# Redesigning a minibinder against a LytTR-type domain

The target is an HTH LytTR-type domain-containing protein from Paraclostridium, possibly a single domain of it.

Target sequence: MKIDIDIDKRYEEIQVILRSNEMNDETIEILEKLKTTKNKYILGKSDKKVYIVDVKDIYFFYSENQKVFVETEDFRYEVDERLYEIEENFKNTSFIRVSKFSIVNLKKVKNIDMSFSGNLTINFINGKKESISRRYISKIKDYLKNGGF

Starting binder, 71 residues: MMTIEEQVEKLMEEAKEMVGKDNEKLKEIGKEIKELQEQARSEGLFNDDFIKFIVLKFIDLYYPVEKVKNQ

The predicted pose of the binder on its target:
Amino acid sequence: MKIDIDIDKRYEEIQVILRSNEMNDETIEILEKLKTTKNKYILGKSDKKVYIVDVKDIYFFYSENQKVFVETEDFRYEVDERLYEIEENFKNTSFIRVSKFSIVNLKKVKNIDMSFSGNLTINFINGKKESISRRYISKIKDYLKNGGF
Amino acid sequence: MMTIEEQVEKLMEEAKEMVGKDNEKLKEIGKEIKELQEQARSEGLFNDDFIKFIVLKFIDLYYPVEKVKNQ
């Protein structure tokens, strides 16, 4: 592994350039170590490819068929984390668990809709929807009132 | 002049009176609250505090504090 360092006042933030001939296990391991520093990125998978997902682009996470997915504006990715791990990793952020099956990013909410079906509906900017489960209402209330984000 | 939050609060109080009584009026109130949310977004007021406010108001409307029943 070759490491080059370039320190100059023209750079406004740290840049990491990873050059590899493929997305192999070593490349993934280095990316995992880098992402945990600030919780700015997660790794998503689709069709055996690995993608770097910016947390600011995430609308919600959900569990389906024992897999966890992350939804963005245009695409969804499978993630290795379980919902309970995501909930803990994003504690005190705009990500909030709203049901057994989903964690939503409140910063991506377009509006909250009145529903007569007994559950509140969150409409997202990308046109997707998620429902708040009645069993999670007390938890959501406490999170928002106690400065969850 | 009433803020968007104050207008939402007024509409939520009207909605509380209509729950279980007049679903058509509730739909009209819901539309007005939805339009106020869009207005808040267009004016740059759909910040973290507004999001917390609107979520908590809908929760209070749909899941009011239940009375403790003394048996």

The target site combines a strand and loop stretch from V109 to L120, helical residues including L106, K107, I137, K141 and L144, and the terminal F149. The binder meets it mainly through helices 2 and 3. Below, residues numbered above 100 are the target's and the rest are the binder's. All structures are predicted, and every binding outcome is inferred from them rather than measured. Each round makes a change to the reference, the best design so far.

## Round 1: D60E

The D60E variant of the binder is predicted to keep its affinity. In helix 3, D60 forms a salt bridge with target K141, whereas the longer glutamate finds no lasting partner. The bridge therefore seems to contribute little. The starting design remains the reference.

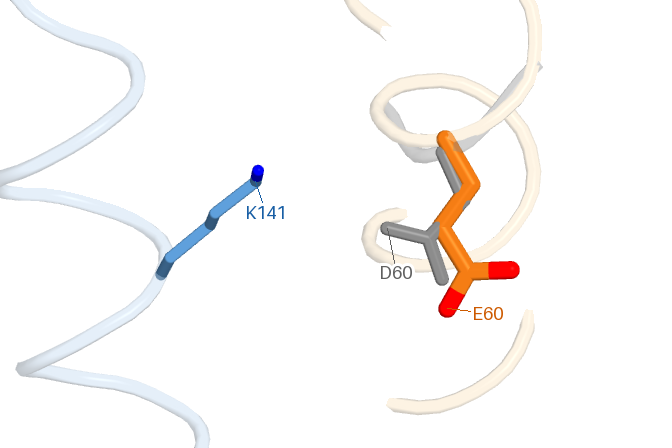
D60E is shown near target K141, with the old side chain gray, the new one orange and the target blue. Only one of the repeated predictions is pictured each time, with dashes for its possible hydrogen bonds; the description keeps to bonds found in a majority of the models.

## Round 2: F46L

Where F46L is made, predicted affinity slips. Loop residue F46 rests against target V109, which leucine only grazes. A new contact between binder I54 and target I112 does not make up the difference, suggesting that the ring's reach matters. F46 stays.

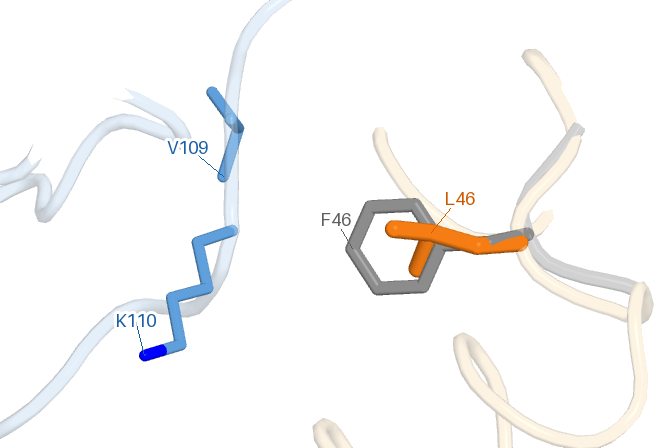
F46L is shown with target V109 and K110.

## Round 3: M2E

Swapping in M2E is expected to leave an about equally good binder. Position 2 lies in the N-terminal loop, where neither methionine nor glutamate holds a contact with the target, which probably explains the indifference. The change is not carried forward.

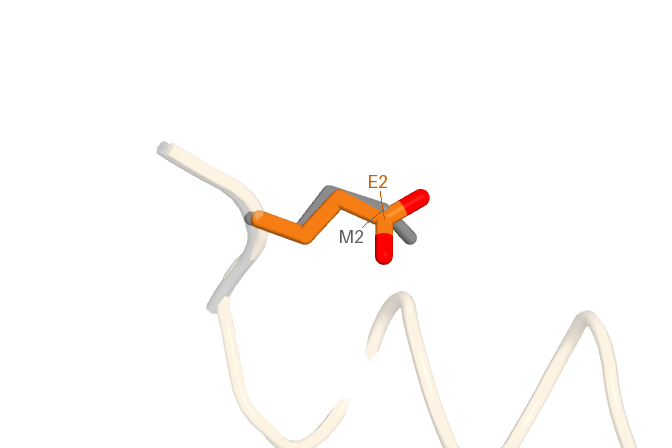
M2E is shown with no target residue close enough to draw.

## Round 4: R41Y

The R41Y variant roughly keeps its modelled affinity. In helix 2, R41 hydrogen-bonds to the backbone of target V109 and K110 and lies against K110. Tyrosine trades these contacts for one with target I125. Binder K34 and F46 gain packing against D113 and K110 respectively, while K27 leaves F116. Gains and losses appear to cancel, and the reference keeps R41.

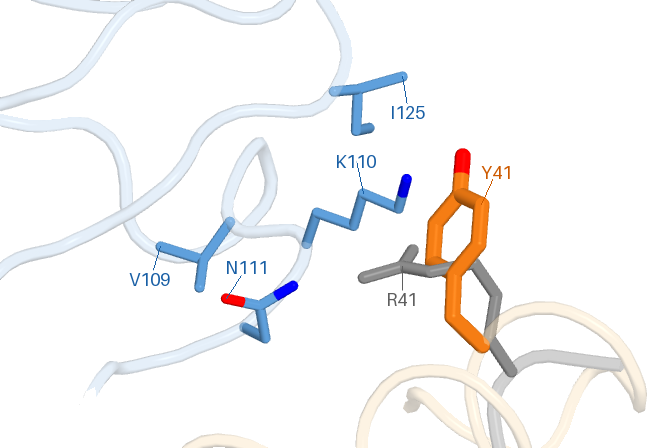
R41Y is shown with target V109, K110, N111 and I125.

## Round 5: Y63S

With Y63S, computed affinity climbs. In the loop after helix 3, Y63 hydrogen-bonds to the backbone of target G118 and sits against L120, R134 and I137. Serine merely brushes I137 and K141, and packing also disappears between binder K52 and target F149 and between Y62 and M114. These losses do not explain the improvement. The Y63S design becomes the reference.

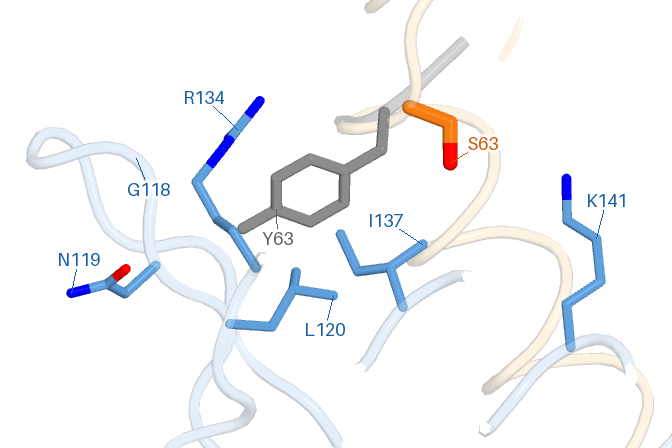
Y63S is shown with target G118, N119, L120, R134, I137 and K141.

## Round 6: R41M

Swapping in R41M is predicted to give a weaker binder. Methionine lies against target K110, but its side chain cannot supply arginine's hydrogen bond to the V109 backbone. Binder K52 and I59 pick up F149 and K141 respectively. The likely cost is losing that bond without the I125 contact that tyrosine offers in exchange. R41 stays.

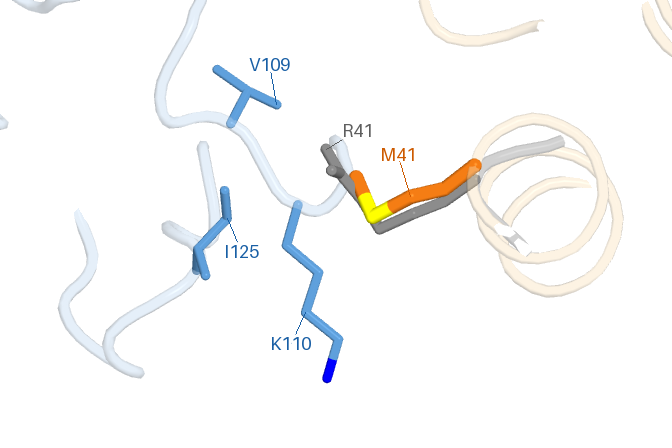
R41M is shown with target V109, K110 and I125.

## Round 7: K34S

The K34S variant loses predicted affinity. From helix 2, K34 lies along target N111 and forms a salt bridge with D113. Serine has no charge and hardly reaches N111, so it is probably too small to cover this part of the strand. The reference is unchanged.

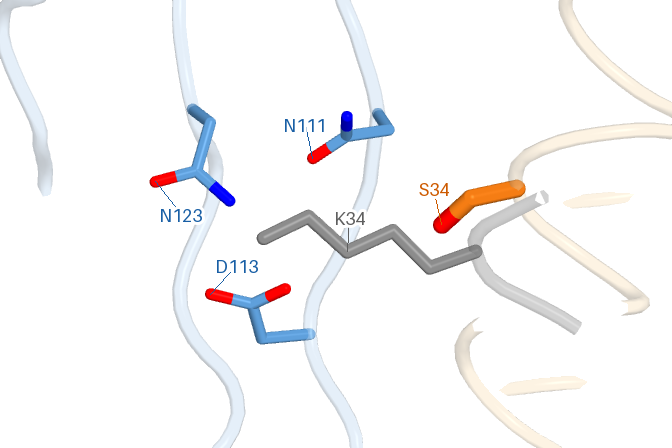
K34S is shown with target N111, D113 and N123.

## Round 8: K34V

Where K34V is made, modelled affinity is preserved. Valine gives up the salt bridge but fits against target N111 and D113, while binder L26 gains M114 and I54 gains I112. Set beside serine, this suggests that packing can stand in for the charge pair. With no clear gain, the reference keeps K34.

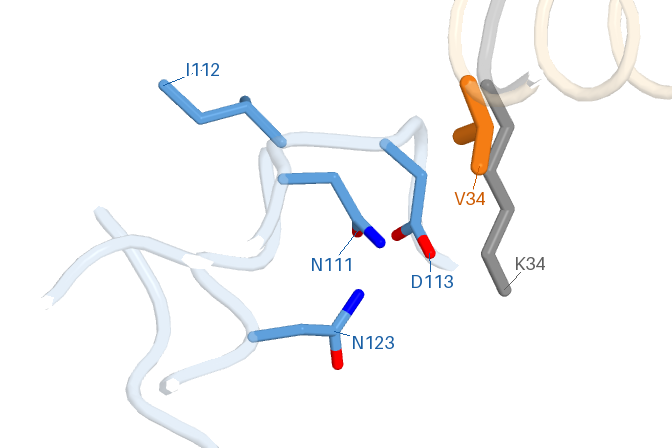
K34V is shown with target N111, I112, D113 and N123.

## Round 9: K34N

Swapping in K34N is expected to weaken binding. Asparagine hydrogen-bonds to target D113 but loses the salt bridge and the N111 contact. New contacts from binder N23 to F116 and from K52 to F149 do not compensate. Lysine and valine both cover N111, while serine and asparagine do not, so that packing may be what counts. K34 stays.

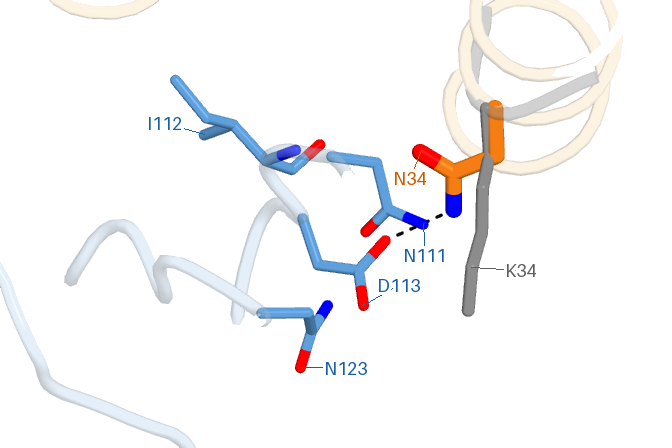
K34N is shown with target N111, I112, D113 and N123.

## Round 10: L56Y

The L56Y variant loses computed affinity. In helix 3, leucine and tyrosine both lean on target K141, L144 and K145, and the variant adds contacts from binder K52 to F149 and from I59 to K141. The contacts leave the loss unexplained, though a bulkier, more polar ring may fit this helix less well. L56 is retained.

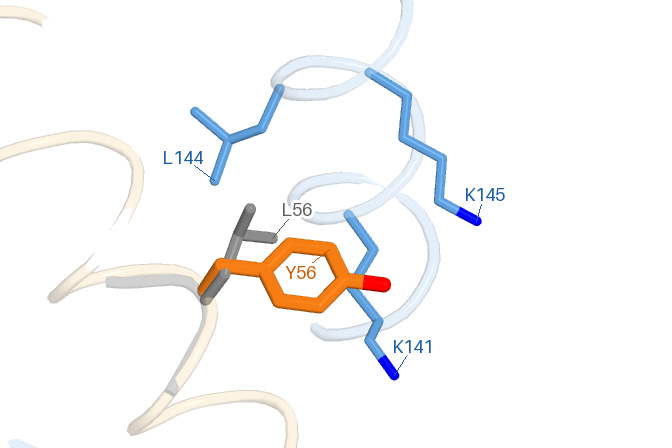
L56Y is shown with target K141, L144 and K145.

## Round 11: I51W

With I51W, predicted affinity falls sharply. I51, in helix 3, nestles against target L106 and F149. Tryptophan keeps L106 but exchanges F149 for I112. Binder D48 loses its salt bridge to K107, while E38 gains one to K110 and a hydrogen bond to N111. This rearrangement suggests that the large indole shifts how the binder sits. I51 stays.

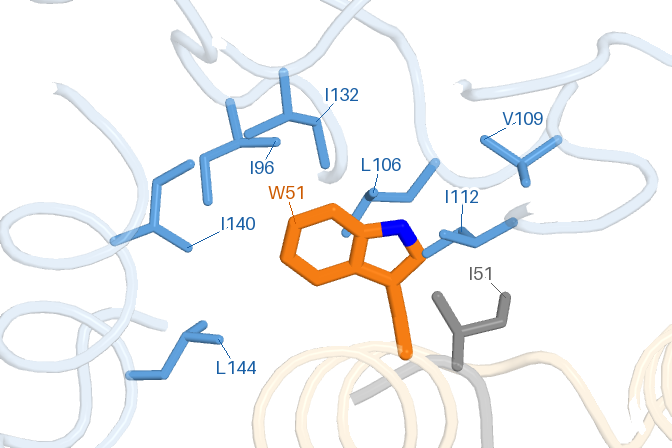
I51W is shown with target residues including L106, V109, I112, I132, I140 and L144.

## Round 12: R41I

Swapping in R41I leaves a far weaker binder in the prediction. Isoleucine loses the hydrogen bond to target V109 and only skims K110. Binder Q37 also loses its bond to the I112 backbone, although K52 gains F149 and V55 gains L106. A short, branched side chain seems to provide neither arginine's bonding nor tyrosine's reach. R41 stays.

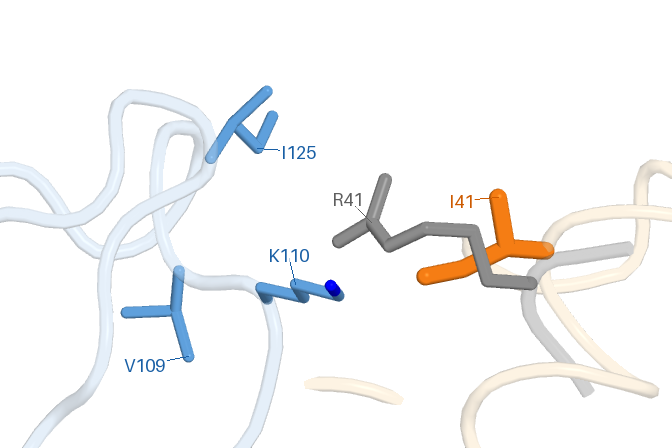
R41I is shown with target V109, K110 and I125.

## Round 13: Q37F

The Q37F variant gains predicted affinity. In helix 2, Q37 lies against target N111 and I112 and hydrogen-bonds to the I112 backbone. Phenylalanine keeps both neighbours without the bond. Binder A15 and L26 now meet M114 and N23 meets F116, while V55 leaves I112. The nonpolar ring and the wider packing plausibly outweigh the lost bond. Q37F joins Y63S in the reference.

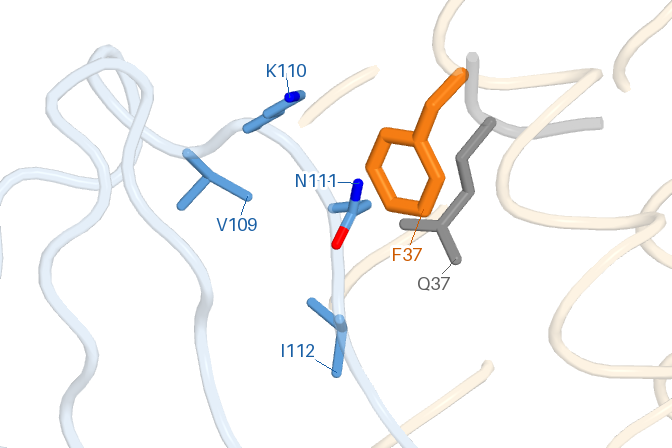
Q37F is shown with target V109, K110, N111 and I112.

## Round 14: F37H

Where F37H is made, computed affinity slips. Histidine keeps target N111 but lets go of I112. Binder R41 loses its bond to V109, and I51 parts from K107 and F149. A smaller, more polar ring seems a poorer match for the nonpolar I112. F37 stays.

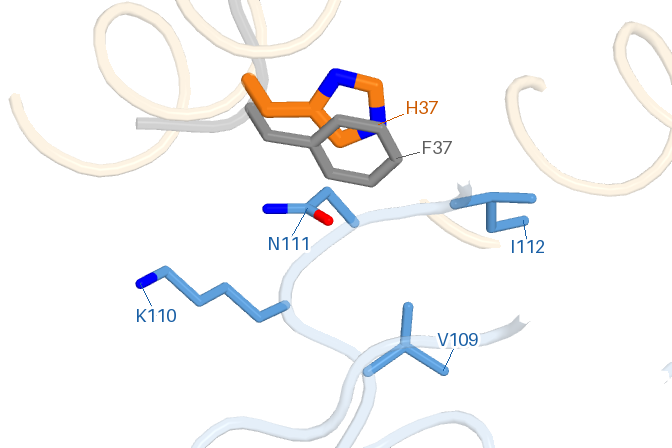
F37H is shown with target V109, K110, N111 and I112.

## Round 15: G30A

Swapping in G30A is expected to leave a weaker binder. G30, in helix 2, scarcely meets target M114, and alanine's methyl makes a fuller contact. However, binder F37 loses I112, R41 loses its bond to V109 and I51 loses K107. The methyl may act as a wedge that holds the helix off the strand. G30 is retained.

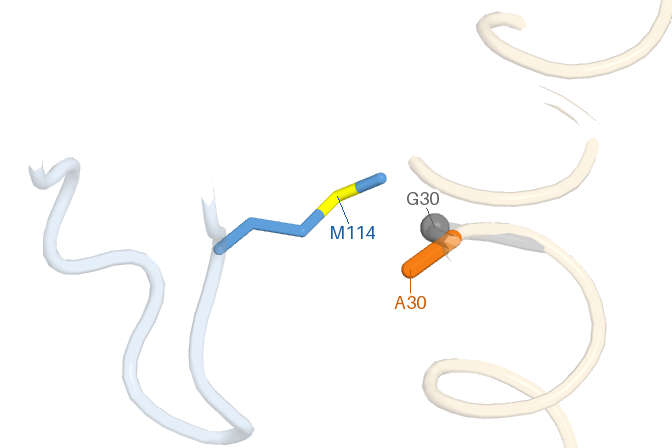
G30A is shown with target M114.

## Round 16: K27Y

The K27Y variant loses modelled affinity. In the current reference, K27 of helix 2 has no persistent target contact, and tyrosine makes none either. Farther away, binder F37 loses I112, and I51 loses K107 and F149. The effect appears indirect, as local contacts do not account for it. K27 stays.

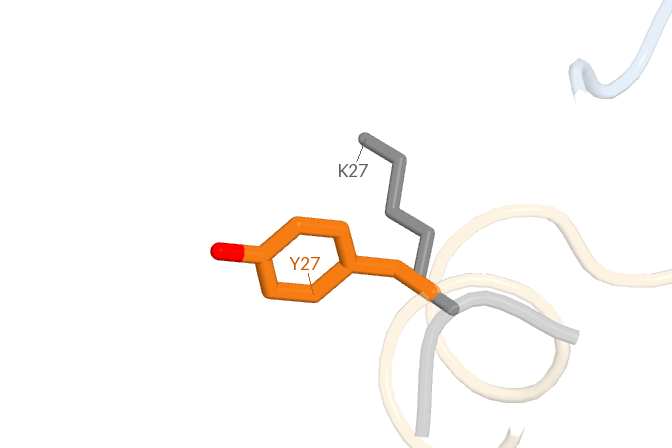
K27Y is shown with no target residue close enough to draw.

## Round 17: L61A

With L61A, predicted affinity drops. L61, in helix 3, presses against target M114, which alanine cannot reach. Binder F37 also loses I112, R41 its bond to V109, and I51 its contact with K107. Leucine probably supplies hydrophobic cover for the methionine and helps seat the binder. L61 stays.

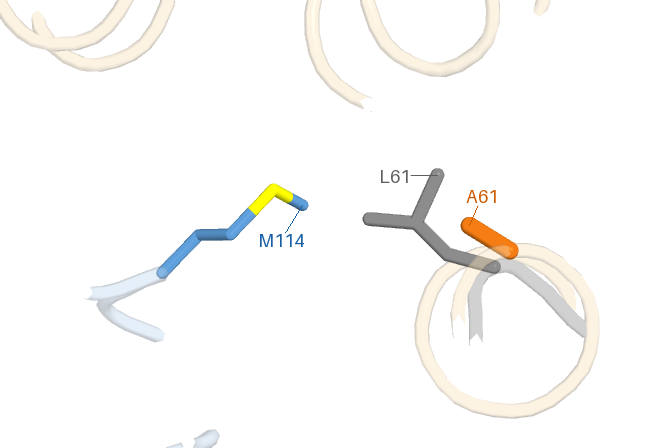
L61A is shown with target M114.

## The resulting design

The best design carries Y63S and Q37F. It is predicted to bind far better than the start, and its interface is modelled with confidence.

Final sequence: MMTIEEQVEKLMEEAKEMVGKDNEKLKEIGKEIKELFEQARSEGLFNDDFIKFIVLKFIDLYSPVEKVKNQ

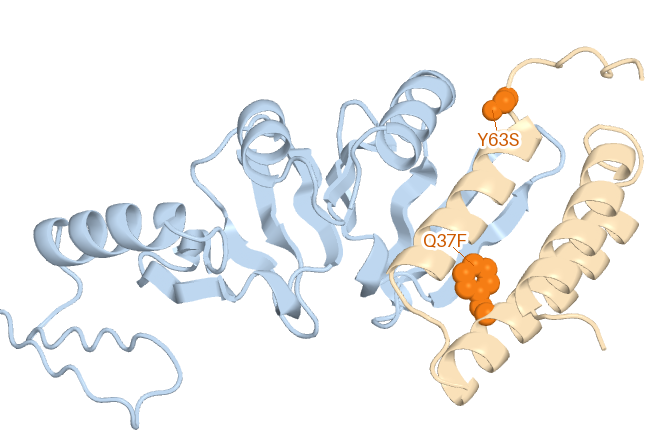
The final complex is shown with the target pale blue, the binder pale orange and the changed side chains, F37 and S63, as orange spheres.

## What this target wants from a binder

Along the target strand, the predictions favor a nonpolar ring at binder position 37, against N111 and I112, over glutamine or histidine. Position 34 does best with lysine or valine covering N111, and worse with serine or asparagine. At 41, arginine bonds to the target backbone and tyrosine is tolerated in the starting design, whereas methionine and especially isoleucine lower predicted affinity. F46 is preferred to leucine beside target V109, and M114 is best served by leucine at 61 with glycine leaving room at 30.

Against the target helices, the predictions favor medium aliphatic side chains at binder positions 51 and 56. V55, F58 and I59 complete this hydrophobic face, flanked by D48 pairing with target K107 and by K52 and Y62 bonding to the target backbone, though none of these is tested by a change. Serine is favored over tyrosine at 63. The large aromatics to avoid are tyrosine at 27 or 56 and, above all, tryptophan at 51.